The target is a HEPN domain-containing protein from Archaeoglobaceae. The site is a helical surface rich in glutamate, with a few nonpolar side chains among the acids, and the binder is a nanobody.

Target sequence: MEKAKIWLERAKADLKSAEVLIEVVPADSVYHSQQAVEKAIKAALSVKGIEVKEHRVSGLFYDEFVVLFPELEEIYGIAVELEKHWLKSRYPIDYSRGVWDPLRAYSPKDAESFFEMAKTFVLTLEEFLVREFGLKVNMKGEF

Starting nanobody: DVQLQASGGGSVQAGGSLRLSCVASQNLDTIRAVGWYRQVPGSQRERVALIVKDYGIYAGSVEGRFTISRDNAKNSIYLQMNNLKPEDSAVYYCRALLSLVYWGQGTQVTVSS

A model of the two together, with the target as the first chain:
Amino acid sequence: MEKAKIWLERAKADLKSAEVLIEVVPADSVYHSQQAVEKAIKAALSVKGIEVKEHRVSGLFYDEFVVLFPELEEIYGIAVELEKHWLKSRYPIDYSRGVWDPLRAYSPKDAESFFEMAKTFVLTLEEFLVREFGLKVNMKGEF
Amino acid sequence: DVQLQASGGGSVQAGGSLRLSCVASQNLDTIRAVGWYRQVPGSQRERVALIVKDYGIYAGSVEGRFTISRDNAKNSIYLQMNNLKPEDSAVYYCRALLSLVYWGQGTQVTVSS
């Protein structure tokens, strides 16, 4: 339970970073949005005593939570979508028609959309963990 | 739990288009995400599309052919299905993820008279 709280606090810190970067550096906003979701999943896994080092955790989230709790299906969709961006937000990537450049590829509108997805994910998963697993959290720093 | 009534289905030839709609029983402004799902008898339910705010997320099998959208004034979610294929035949319905009001630990205050 203590690690789960710390993981969620770190996820919320990433959400704050993502929000302030939307207009300034959209790619970095997307990076923090992806990180927020990844850390929130790690919080959930730690509630079951599962520790992972990977960045691609949506499959394990599905197997450990979504299969048992169908109410999580929608946020699983968010996790899968954002997981596509952990490399794309950080690195140039070759593709058939050129090179993906993160700093030029994301607009502020893209970053805002990914931020809203990440915020939805983190808040929904936190409430689920409180309700279903008795996780204790402090709500004074509302988002 | 919000229930959405899907409508707009029907028969169409391959390559045709259909537009589905769901009318929500509750205000869409309180809903965090809405998903469109489909099910063929004897198979598991499949998420086809999801909308979060104004951003659509699609299953690989329908990406580029289907578009999800919302109209908050009408409490409605739409699924535009283009270039339909026989494998798209299914019962379609939508489901909502509600906005959850989250309360953390409270501080107990007791006042005795």

Every structure and effect here is predicted, and nothing rests on a binding measurement. Numbering runs sequentially along each chain rather than following an antibody scheme.

At the start, the nanobody's CDR2 rests V52 on target I78 and M117. In CDR3, R95 forms a salt bridge with target E74, to which framework Y37 also hydrogen-bonds. Each mutant is made from the parent sequence, meaning the best design so far.

L98→R with Y102→K, both in CDR3, scores above the starting design and becomes the parent sequence. L98 has no lasting contact, whereas arginine forms a salt bridge with target E127. Y102's packing against target E127 and M139 disappears. The pose also shifts: binder R47 trades its salt bridge with target E73 for contact with G77, and binder R32 loses its hydrogen bond to target T124. Added positive charge plausibly suits this acidic surface, but neither substitution can be credited alone.

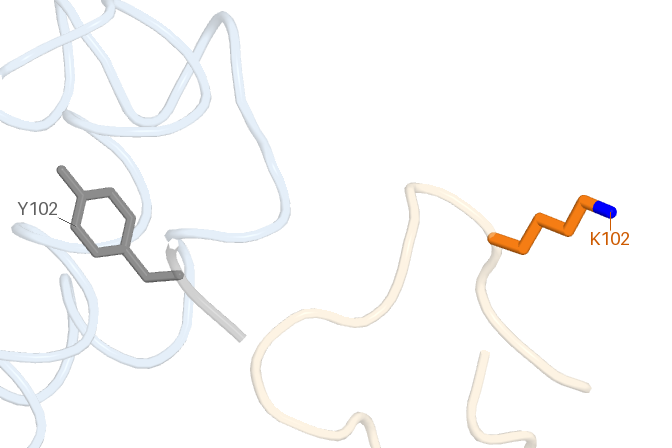
Y102→K, with the old binder overlaid on the new pose, the old side chain gray and the new one orange; target residues, blue in close-ups, are too distant to appear here. These views use one predicted model apiece and draw its polar contacts as dashes; a bond that most other predictions lack is treated as absent in the text.

L97→F is strongly disfavored by the calculation. The CDR3 leucine lies against target E74 and T124, and with phenylalanine the nanobody cannot be placed reliably. A rigid ring may not fit that space.

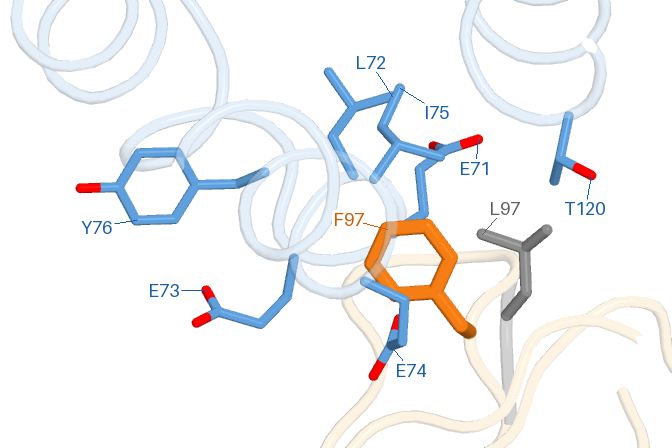
L97→F overlaid on the parent pose, near target E74, I75 and T120.

With V52→M, the modelled interaction gets much weaker. Valine sits among target I78, M117 and T120, while the mutant has no dependable pose. Methionine is also nonpolar, so length or shape is the likelier problem.

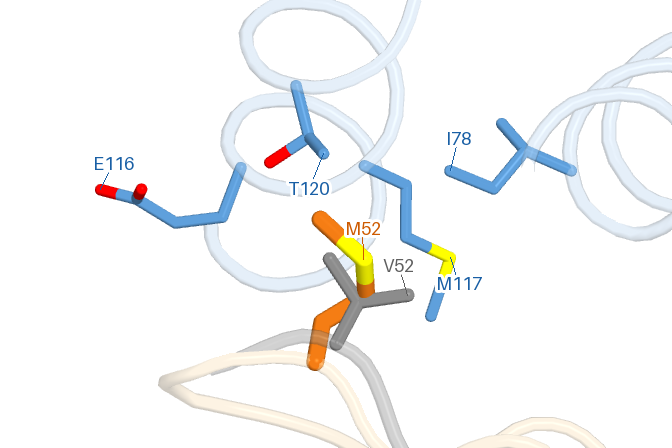
V52→M overlaid on the parent pose, with target I78, E116, M117 and T120.

The pair R98→L and V101→A scores far below the parent sequence. Leucine cannot keep the salt bridge to target E127, and no clear binding mode emerges. That lost charge is a reasonable suspect, although V101, which has no stable target contact, might support the loop.

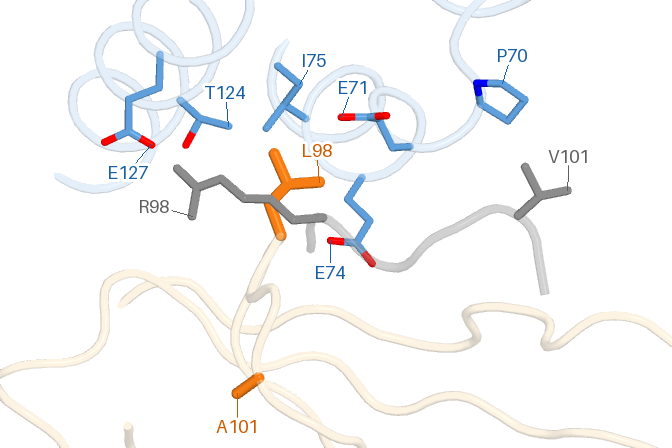
R98→L and V101→A, with target residues including E71, E74, T124 and E127.

V52→L is predicted to bind much more weakly. Leucine adds just one carbon beside target I78, M117 and T120, yet the placement becomes uncertain. Together with the methionine result, this suggests a snug spot suited to a short, beta-branched side chain.

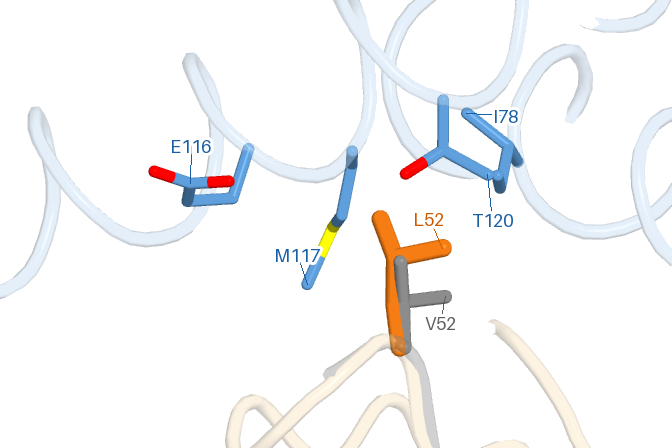
V52→L superimposed on the parent pose, beside target I78, E116, M117 and T120.

Combining A96→R with S99→A is predicted to destabilize the complex greatly. In the parent, A96 only grazes target E74, and S99 likewise E71. The mutant gives no trustworthy pose to inspect, but arginine may crowd the base of CDR3 despite its complementary charge.

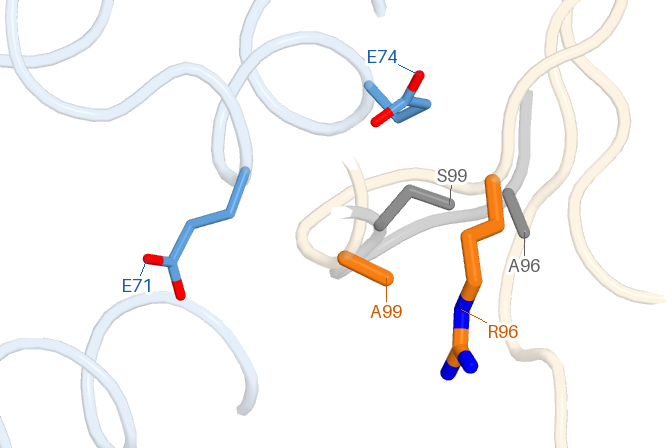
A96→R and S99→A overlaid on the parent pose, with target E71 and E74.

The calculation also strongly disfavors A96→K with L97→K. The leucine that rests on target E74 and T124 is gone, and the nanobody finds no convincing position. Nearby glutamates apparently do not guarantee that lysine helps, perhaps because burying a charge is costly unless it pairs well.

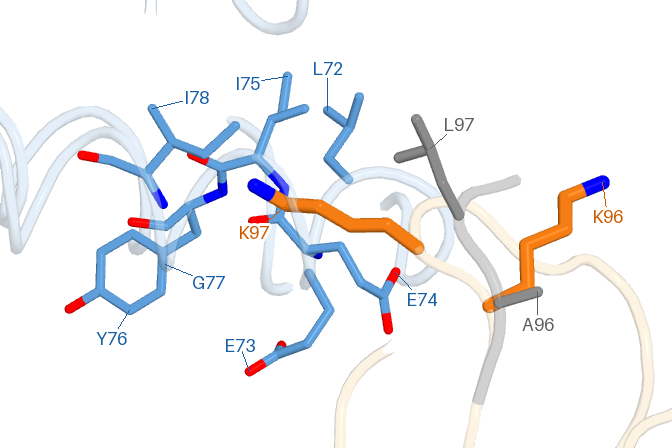
A96→K and L97→K overlaid on the parent pose, along target L72 through I78.

I57→S, in CDR2, is predicted to bind more tightly and is carried forward. Isoleucine touches target E81 and M117; serine keeps only E81, while binder R32 gains packing against target T120. A small polar group may be a better neighbor for the glutamate, enough to outweigh the lost nonpolar contact.

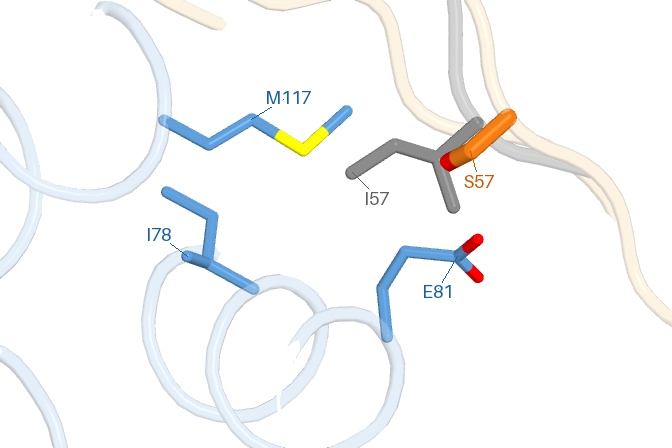
I57→S, with target I78, E81 and M117.

Restoring two starting residues through R98→L and K102→Y makes the modelled interaction much weaker. Neither holds a target contact, so position 98 loses its salt bridge to target E127. Binder R32 switches to target E127 and T124, giving up its bonds to E116 and T120, and binder A33 picks up target E74. These new contacts apparently do not compensate. Both mutants containing R98→L point toward a need for positive charge there, though neither isolates it.

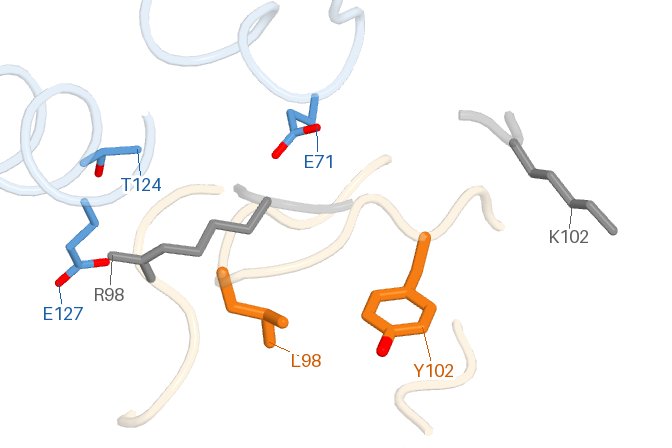
R98→L and K102→Y, with target E71, T124 and E127.

G35→Y, at the end of CDR1, scores far below the parent sequence. Glycine just brushes target E74, and tyrosine leaves the pose unresolved. There is probably no room for a ring.

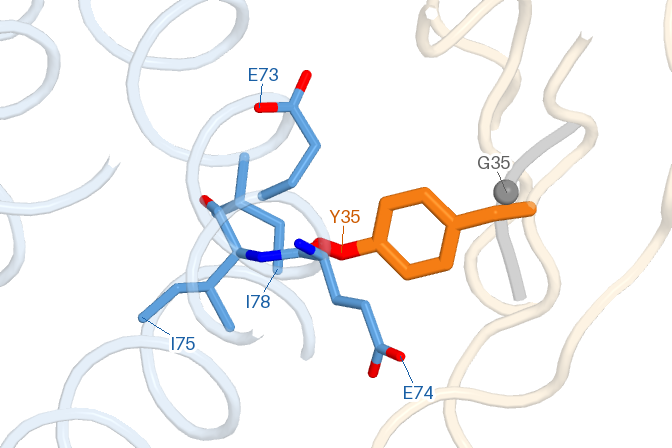
G35→Y, with target E73, E74, I75 and I78.

At the same position, G35→K is heavily disfavored by the calculation. Lysine could in principle pair with target E74, but no reliable complex results. Two chemically different large residues faring alike suggests a space limit, or a backbone that needs glycine.

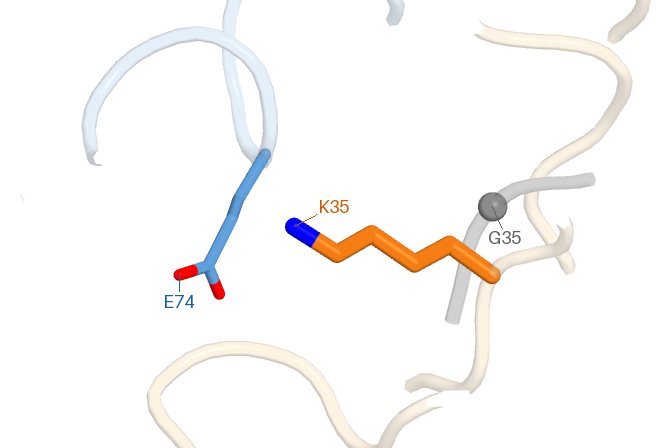
G35→K beside target E74.

The mutant carrying K53→T and R95→K is predicted to bind far more weakly. In the parent, K53 forms a salt bridge with target E116, while R95 pairs with target E74 and hydrogen-bonds to the backbone of P70. Threonine removes a charge, and lysine may be unable to reach two partners as arginine's broad guanidinium group does. With the pose undetermined, either could be responsible.

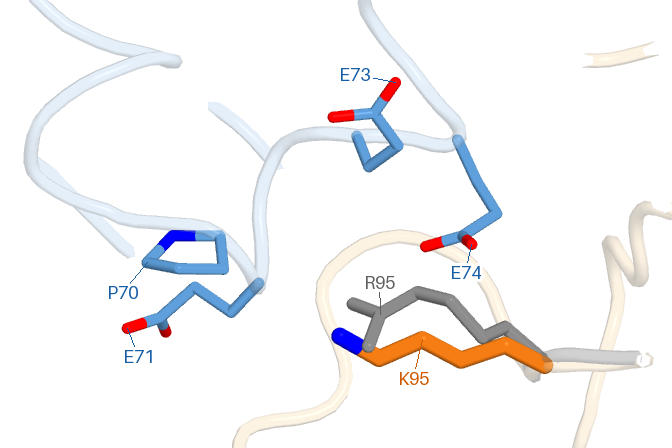
R95→K overlaid on the parent pose, with target P70, E71, E73 and E74.

Y55→T, in CDR2, scores below the parent sequence. Tyrosine spans target E112, S113 and E116 and hydrogen-bonds to E112. Threonine instead hydrogen-bonds to S113 and touches M117. The shorter side chain still finds partners, but they seem a poorer substitute for the ring's reach along the helix.

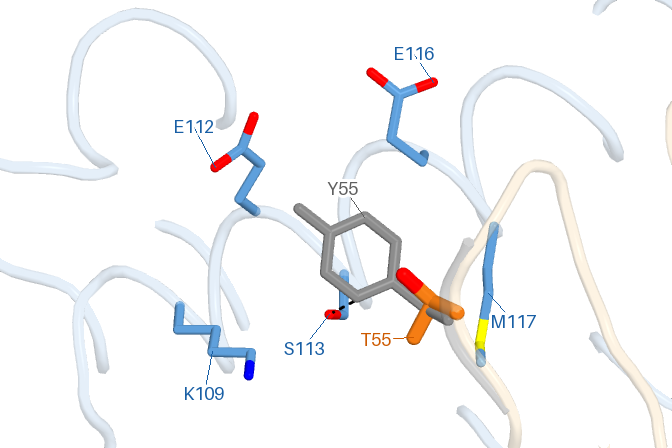
Y55→T, with target K109, E112, S113, E116 and M117.

G56→P with R98→K is favored by the calculation, and both enter the parent sequence. Lysine keeps the salt bridge to target E127 and adds packing against T124. Position 56 has no persistent target contact before or after, though proline could stiffen CDR2. Either substitution might account for the gain.

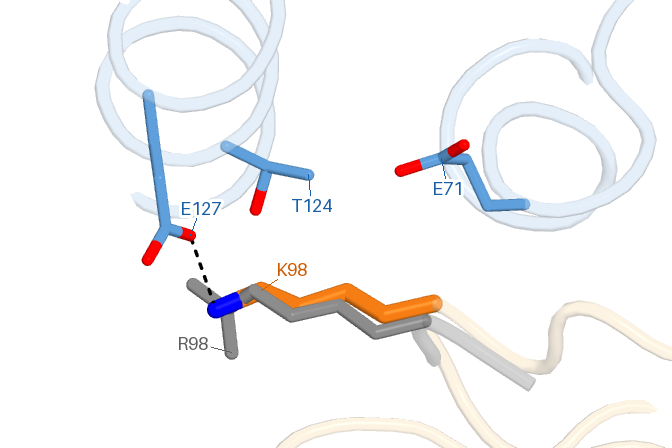
R98→K, with target E71, T124 and E127.

When Y55→R is paired with V101→A, the modelled interaction gets far weaker. The ring that covers target E112, S113 and E116 is removed, and no credible pose remains. Charge may be no replacement for aromatic packing, although V101→A, present in an earlier disfavored pair too, could contribute indirectly.

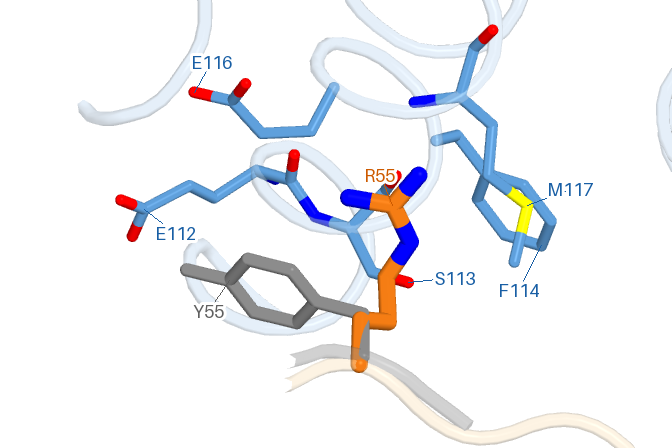
Y55→R overlaid on the parent pose, near target E112, S113, E116 and M117.

R95→P together with L97→P is predicted to destabilize the complex severely. Proline cannot reproduce R95's bonds to target P70 and E74, and L97's light contacts with target E74, I75, T120 and T124 are also at stake. The binding mode is undefined, and two prolines may well distort the CDR3 backbone.

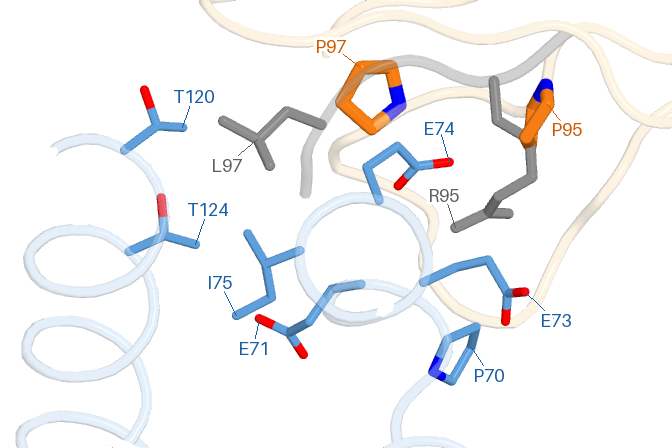
R95→P and L97→P, with target residues including P70, E74, I75, T120 and T124.

V34→F, in CDR1, is predicted to stabilize the complex and is kept. Neither residue contacts the target consistently, and the only new contact is binder R95 against target E73. The contacts do not really explain this result; altered packing inside the nanobody is one possibility.

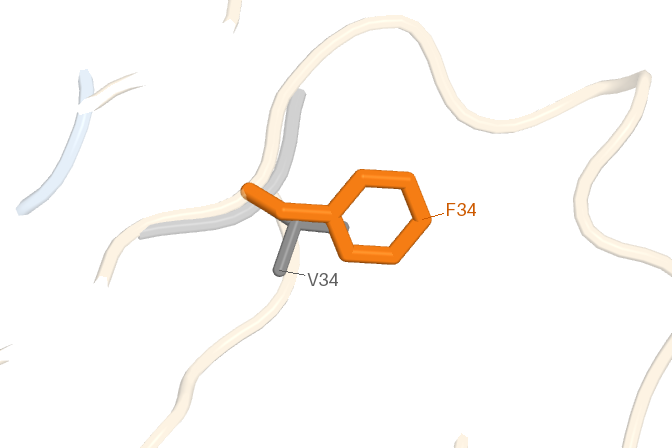
V34→F, with no target residue near enough to be drawn.

Y55→L plus L97→W scores far below the parent sequence. In the parent, Y55 lies across target K109, E112, S113 and E116, and L97 meets target T120; the mutant has no well-defined placement. Losing the ring at 55 and adding one at 97 both echo earlier disfavored single substitutions, so both may contribute.

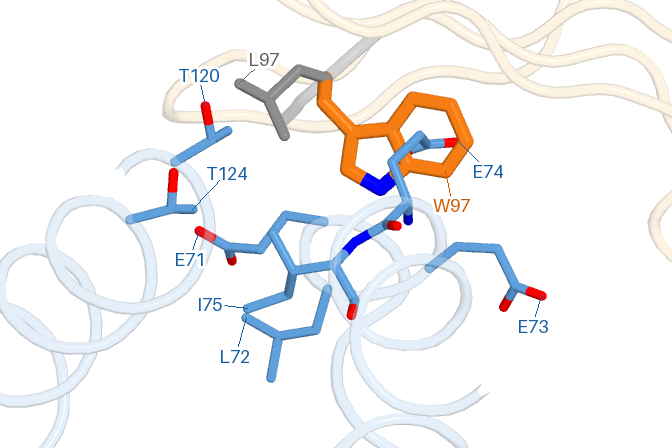
L97→W overlaid on the parent pose, near target E74, I75, T120 and T124.

The best design overall carries V34→F, G56→P, I57→S, L98→K and Y102→K, and it scores far above the starting nanobody.

Final sequence: DVQLQASGGGSVQAGGSLRLSCVASQNLDTIRAFGWYRQVPGSQRERVALIVKDYPSYAGSVEGRFTISRDNAKNSIYLQMNNLKPEDSAVYYCRALKSLVKWGQGTQVTVSS

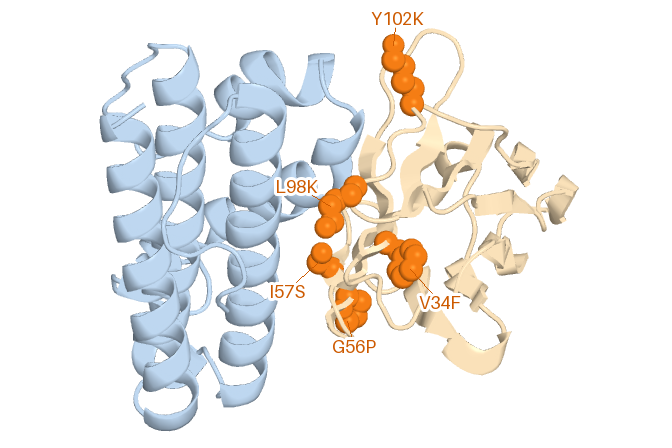
The whole final complex, with the target pale blue, the nanobody pale orange and side chains that differ from the start as orange spheres.

Against this target, the predictions favor positive charges placed where they can reach particular glutamates: binder R95 at target E74, binder R32 and K53 at target E116, and lysine or arginine at binder position 98 for target E127. Binder Y37 adds a hydrogen bond to target E74. Between these polar contacts, they favor modest nonpolar side chains, with binder L50 and V52 against target I78, V52 also against M117, and binder L97 against target T120. In CDR2, tyrosine is preferred at 55, lying along the helix around target S113, and a small polar serine at 57, beside target E81. Binder F34 seems to help indirectly, while P56 and K102 belong to favored pairs without being tested alone.

The predictions argue against enlarging binder G35 or V52, putting aromatic rings at 97, introducing prolines at 95 and 97, and removing the charges that form salt bridges. They also caution against adding positive charge indiscriminately: every mutant with a basic residue at 35, 55, 96 or 97 is strongly disfavored, despite the acids nearby.